# Designing a minibinder against a Rhodococcus DUF4878 protein

The target is a DUF4878 domain-containing protein from Rhodococcus.

Target sequence: MNLAGIRGRRTLAAMTLLGALAAAVGCSGESEPSAESQISAVVGKSFEFMAARDWESVDSTQCSSMRSESPRVDESPFDDTLASLRLDGVENIVVNGDSATADTRHYSTEDPSRMMREDITLIKENGAWVVC

Starting binder: SLLYRILAIFLAMEFEKYGDRLGEKEGYEEAKDFVDKIDEPLLKFLAKLIFKKMGADISDKEVEKMSKEEIFEKFVEIFRKDPKKFVEIFNKN

All structures and binding outcomes here are computed predictions, not measurements.

## 1. M13->D and N91->W

Binder residues M13, in helix 1, and N91, in a loop, both rest against target M116. In what direction, if any, would M13->D with N91->W move binding?

Result: Predicted binding stays put, so the starting binder remains the working design. D13 forms a salt bridge with target R114 and W91 lies against target R117, perhaps offsetting the lost M116 contacts.

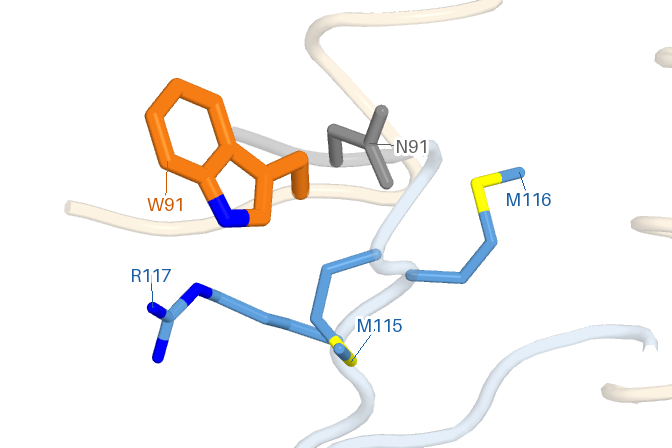
N91->W near target M115, M116 and R117, with the old side chain gray, the new one orange and target residues blue. In every panel, a dashed line is a polar contact in that particular model; some don't hold up in repeat predictions, and the text doesn't count them.

## 2. F10->Q

In binder helix 1, F10 sits against target F78, T81, L82 and L85. What happens to binding with F10->Q?

Result: It is predicted to improve, and the change is kept. Q10 still touches target F78 and T81 and adds a hydrogen bond to T81, while binder Y4 and L7 gain contact with target V73. An amide can pair with threonine as a phenyl ring cannot, which may outweigh the lost leucine contacts.

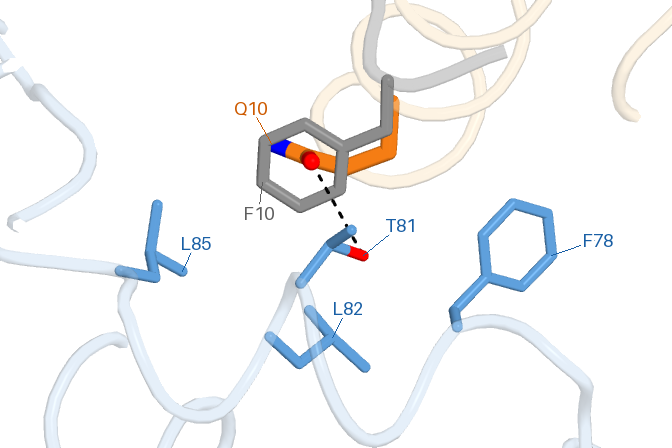
F10->Q beside target F78, T81, L82 and L85.

## 3. I38->K

The binder's loop residue I38 touches target P77 and F78. Does I38->K sacrifice binding strength?

Result: Yes, predicted strength falls, and I38 stays. K38 touches target P77 and hydrogen-bonds to its backbone but leaves F78, and binder Q10 loses its bond to target T81. This nonpolar patch probably suits a hydrophobic side chain better than a charged one.

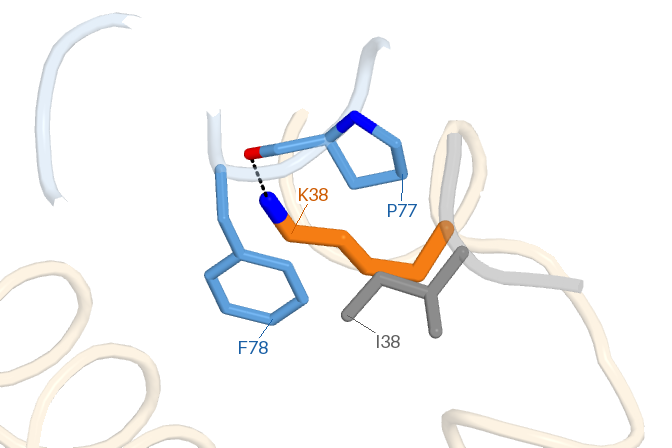
I38->K beside target P77 and F78.

## 4. P41->R and F90->R

Binder P41, in helix 3, grazes target P71, and binder loop residue F90 skims target M116, R117 and E118. Can P41->R with F90->R be regarded as beneficial?

Result: No, the pair is predicted to be detrimental and is dropped. R90 gains contact with target M116 and a backbone hydrogen bond with R117, but sits near the target's positive R114. Repulsion may contribute, though neither change is tested alone.

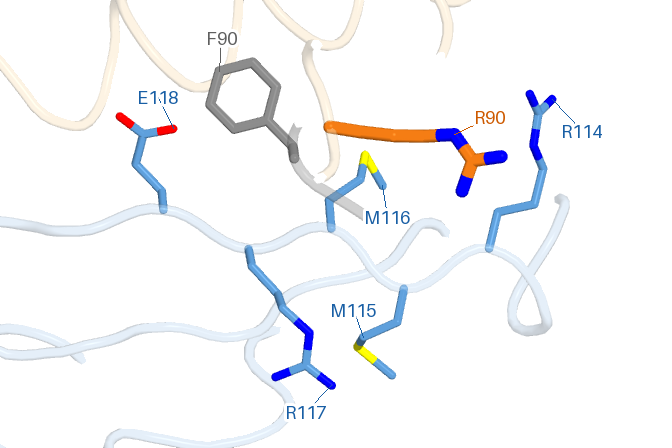
F90->R along target residues R114 through E118.

## 5. E16->Q and F90->K

E16, in binder helix 1, forms a salt bridge with target R114, while binder F90 only brushes the target. Would a candidate with E16->Q and F90->K bind more weakly than the working design, or more strongly?

Result: More weakly, by prediction, so neither is kept. K90 forms a salt bridge with target E118, but Q16 hardly reaches R114, and binder L42 loses target P71 and V73. The new charge pair may not repay these losses.

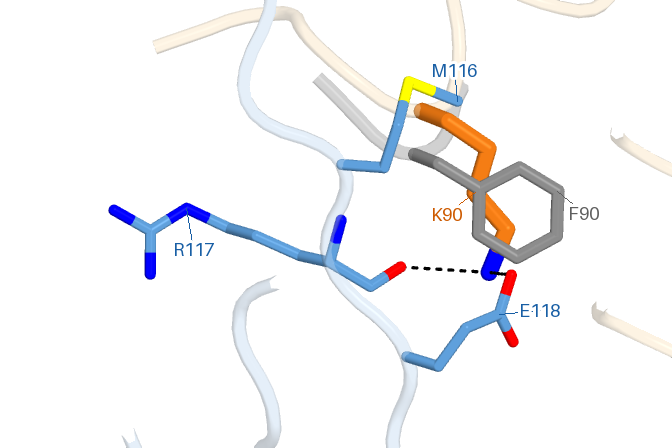
F90->K near target M116, R117 and E118.

## 6. F34->L and P41->Y

F34, in binder helix 2, covers target P77 and F78, while binder P41 scarcely meets target P71. Would F34->L with P41->Y be a step backward?

Result: Yes, modelled binding worsens greatly, and the pair is discarded. L34 keeps only P77, Y41 adds no firm contact, and binder Q10 loses its hydrogen bond to target T81. Lost aromatic packing against F78 is a plausible cause, although Y41 may share the blame.

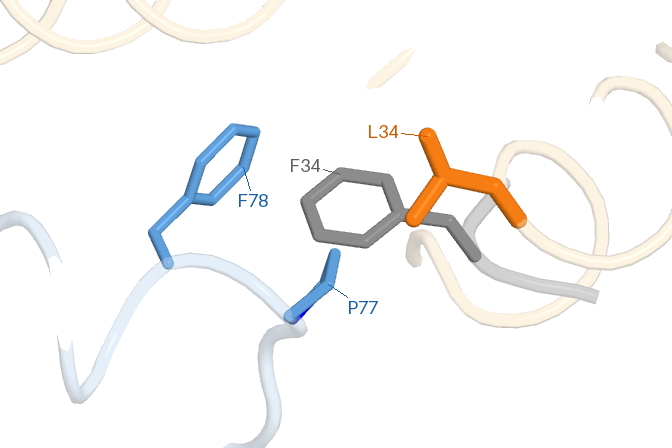
F34->L beside target P77 and F78.

## 7. L3->I

L3, in binder helix 1, nestles against target M50, W55 and V58. Which way, if any, would L3->I move binding?

Result: Downward in the prediction, so L3 stays. I3 retains M50 and W55 but loses V58. The two side chains are equal in size, which suggests that shape matters here.

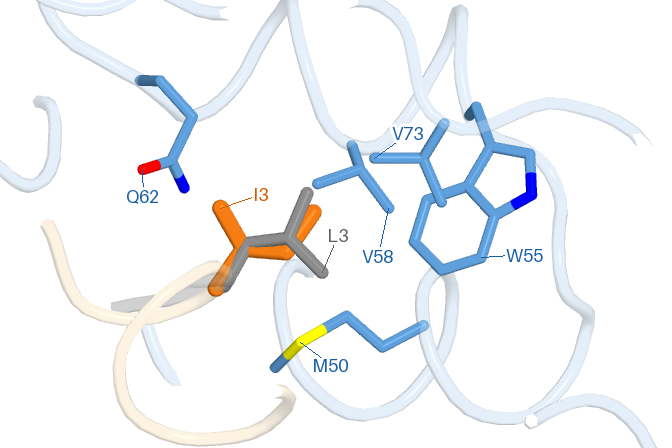
L3->I among target M50, W55, V58, Q62 and V73.

## 8. K37->F

K37, in binder helix 2, leans on target P77. What happens to binding if we choose K37->F?

Result: Predicted binding gets much weaker, and K37 is retained. F37 still touches P77, so the local contacts do not explain the drop. The effect may be indirect, since binder Q10 loses its bond to target T81 and binder L42 leaves target V73.

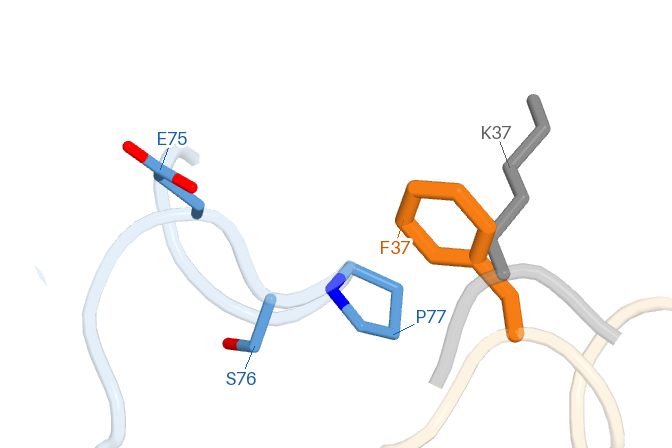
K37->F near target E75, S76 and P77.

## 9. S1->M

S1, in the binder's opening loop, touches target M66. Does S1->M cost binding strength?

Result: No, computed strength improves, and M1 joins Q10 in the working design. M1 keeps the M66 contact and adds a backbone-to-backbone hydrogen bond with target C132. Binder Y4 and F45 also gain contact with target M66 and S70, respectively. The longer, nonpolar side chain may help seat this end of the binder.

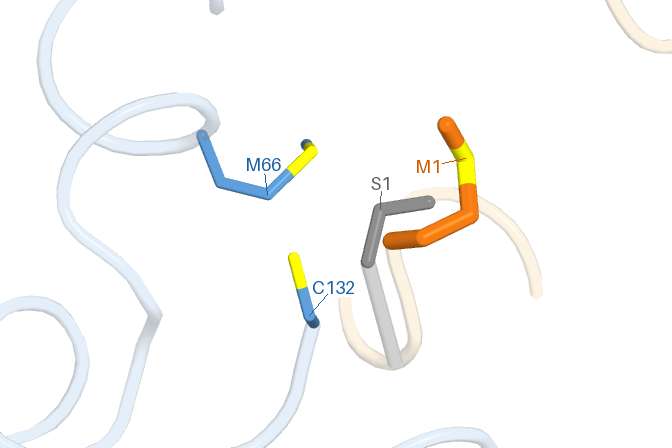
S1->M beside target M66 and C132.

## 10. F34->M and F45->H

Binder F34 rests on target P77 and F78, and binder F45, in helix 3, on target S70 and P71. Can F34->M with F45->H be considered beneficial?

Result: No, the pair is predicted to be severely detrimental and is rejected. M34 has no stable target contact, H45 only grazes S70 and P71, and binder M1 and Q10 lose hydrogen bonds. The phenyl rings probably supply packing that flexible methionine and more polar histidine cannot, though their separate shares are unknown.

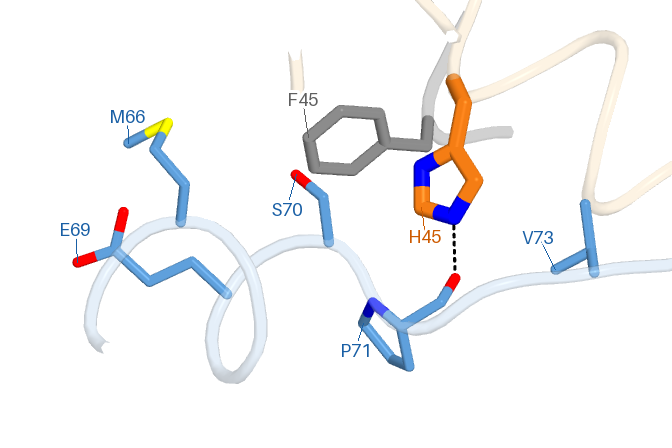
F45->H near target M66, E69, S70, P71 and V73.

## 11. E16->W

Binder E16 pairs its negative charge with target R114. Would the E16->W candidate bind more weakly than the working design, or more strongly?

Result: Weaker binding is expected, so E16 stays. W16 only brushes R114, and the salt bridge from binder K92 to target D103 also disappears. As in candidate 5, a neutral residue seems a poor substitute for the acid.

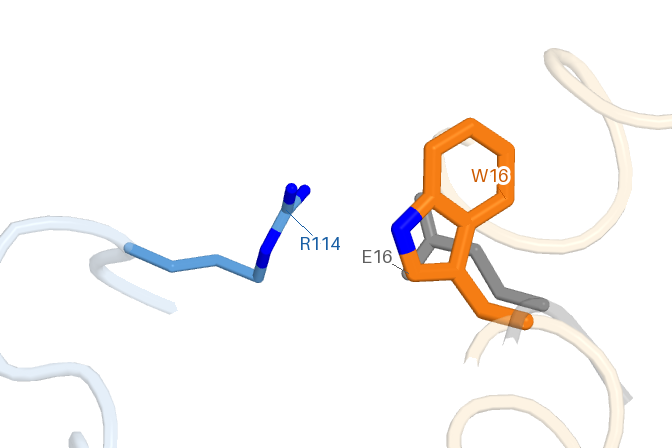
E16->W beside target R114.

## 12. L3->W

In the working design, binder L3 contacts target M50 and W55. Would L3->W set this binder back?

Result: Yes, predicted binding worsens, and the change is dropped. W3 reaches target S46, F47, M50, V58 and Q62 but leaves W55. Binder L2 loses target M50, and binder Y4 and L7 lose target V73, suggesting that the bulky ring displaces its neighbours.

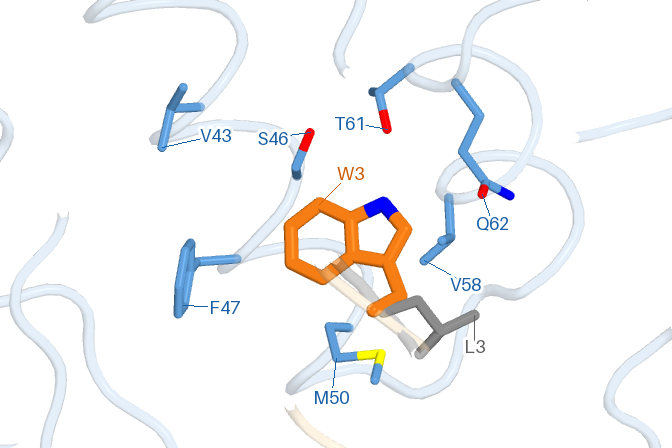
L3->W among target S46, F47, M50, V58 and Q62.

## 13. L42->V

L42, in binder helix 3, lies against target P71 and V73. In what direction, if any, would L42->V shift binding?

Result: Computed binding holds about level, and L42 remains. V42 keeps only V73, but binder P41 takes up the contact with target P71, which may compensate for the shorter side chain.

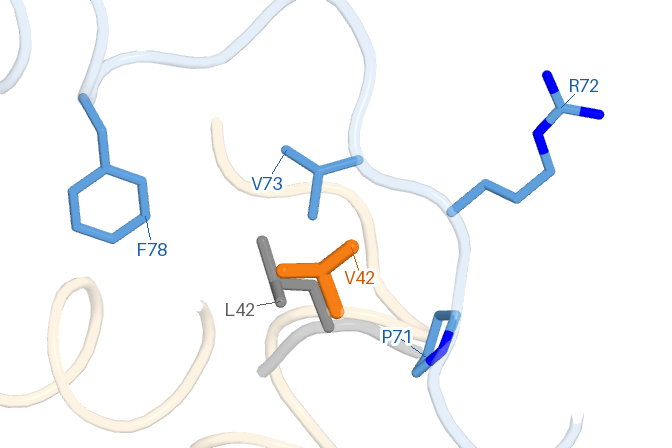
L42->V near target P71, R72, V73 and F78.

## 14. R5->M and P41->K

R5, in binder helix 1, hydrogen-bonds to the backbone of target D119, while binder P41 skims target P71. What becomes of binding with R5->M and P41->K?

Result: It is predicted to be roughly unchanged, and the working design stands. M5 makes no lasting target contact, but K41 settles against P71 and binder V87 against target M116. Gains and losses may cancel.

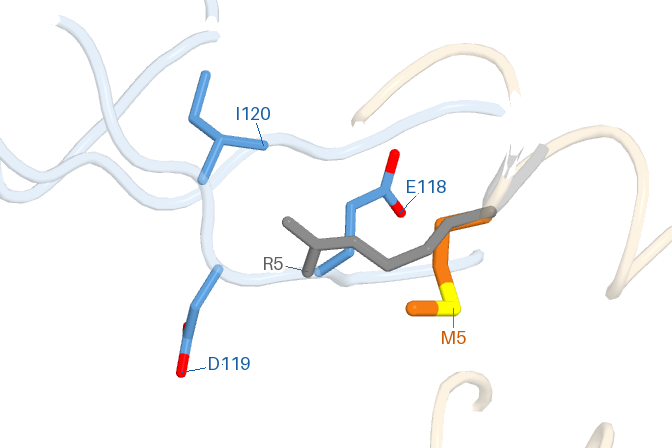
R5->M near target E118, D119 and I120.

## 15. F45->I and V87->A

Binder F45 lies on target S70 and P71, and binder V87, in helix 6, lightly touches target R114 and M116. Does F45->I with V87->A sacrifice binding strength?

Result: Yes, modelled strength is lost, and neither is kept. I45 has no stable target contact, A87 only grazes R114, and binder M1 loses target M66 and C132. Candidate 10 also hints that F45's ring matters, but neither candidate isolates it.

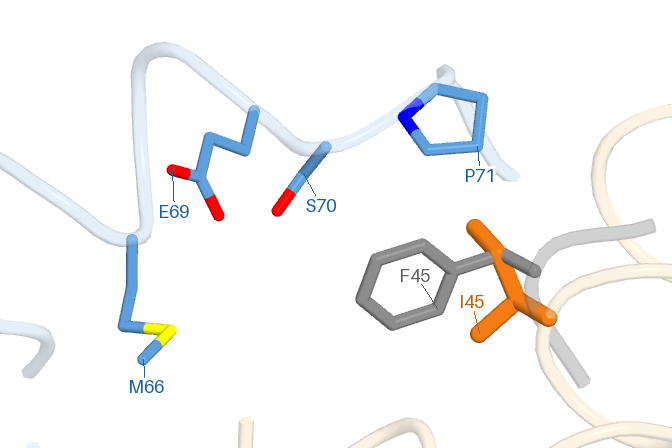
F45->I near target M66, E69, S70 and P71.

## 16. R5->K and E88->N

Binder R5 bonds to the backbone of target D119, and binder E88, in helix 6, brushes target R114 and M116. Can R5->K with E88->N be regarded as beneficial?

Result: Yes, a benefit is predicted, and both enter the working design. K5 keeps the hydrogen bond and adds a salt bridge with D119, while N88 hardly touches the target. The new charge pair is a likely contributor, but the credit cannot be divided.

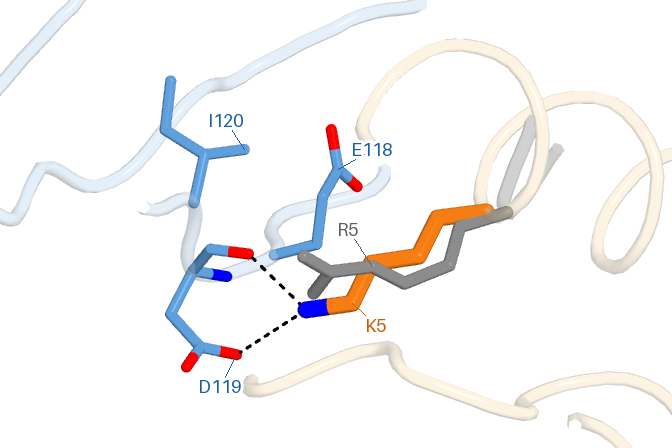
R5->K near target E118, D119 and I120.

## 17. L3->V

Binder L3 still sits against target M50 and W55. Would the L3->V candidate bind more weakly than the working design, or more strongly?

Result: Probably neither, as the two are predicted to be roughly equal, so L3 stays. V3 keeps M50 and trades W55 for target V58 and Q62, perhaps an even exchange. Valine branches like isoleucine, so branching alone cannot explain candidate 7.

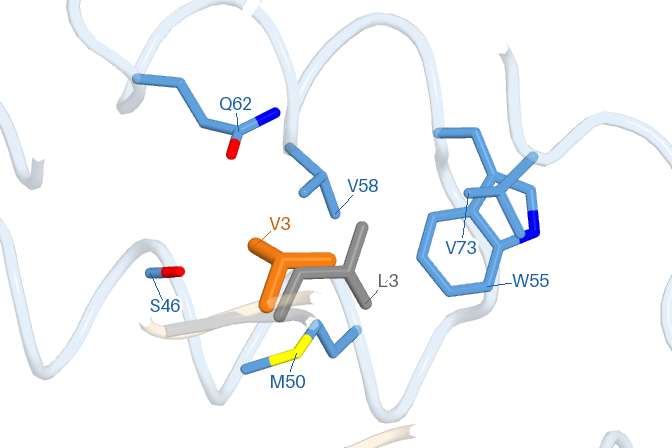
L3->V among target S46, M50, W55, V58, Q62 and V73.

## What this target wants from a binder

The best design overall carries S1->M, R5->K, F10->Q and E88->N. It is predicted to bind far better than the starting binder, with a confidently modelled interface.

Final binder: MLLYKILAIQLAMEFEKYGDRLGEKEGYEEAKDFVDKIDEPLLKFLAKLIFKKMGADISDKEVEKMSKEEIFEKFVEIFRKDPKKFVNIFNKN

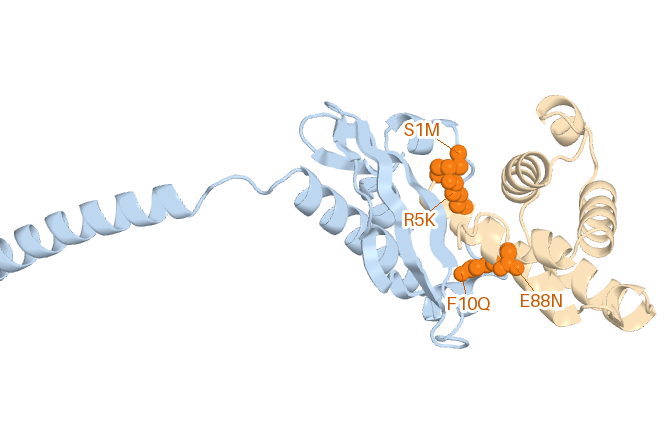
The final complex, with the target pale blue, the binder pale orange and side chains that differ from the start as orange spheres.

The predictions favor a largely nonpolar face on binder helix 1, where L2, L3, I6 and L7 cover target F47, M50, W55, F78, L82 and L85. Nearby, binder M1 and Y4 meet target M66. Binder F34 and I38 supply aromatic and aliphatic packing on target P77 and F78, and binder F45 and L42 do likewise around target P71.

They also favor polar side chains with matching partners: binder Q10 with target T81, binder E16 with target R114, and binder K5, tested only alongside N88, with target D119. Many candidates with weaker predicted binding lose Q10's hydrogen bond.

In the binder, the predictions disfavor lysine at 38, phenylalanine at 37, loss of the acid at 16, and isoleucine or tryptophan at 3, while valine is tolerated at 3 and 42. Paired changes also argue, less directly, against replacing the rings at 34 and 45 or placing a positive charge at 90.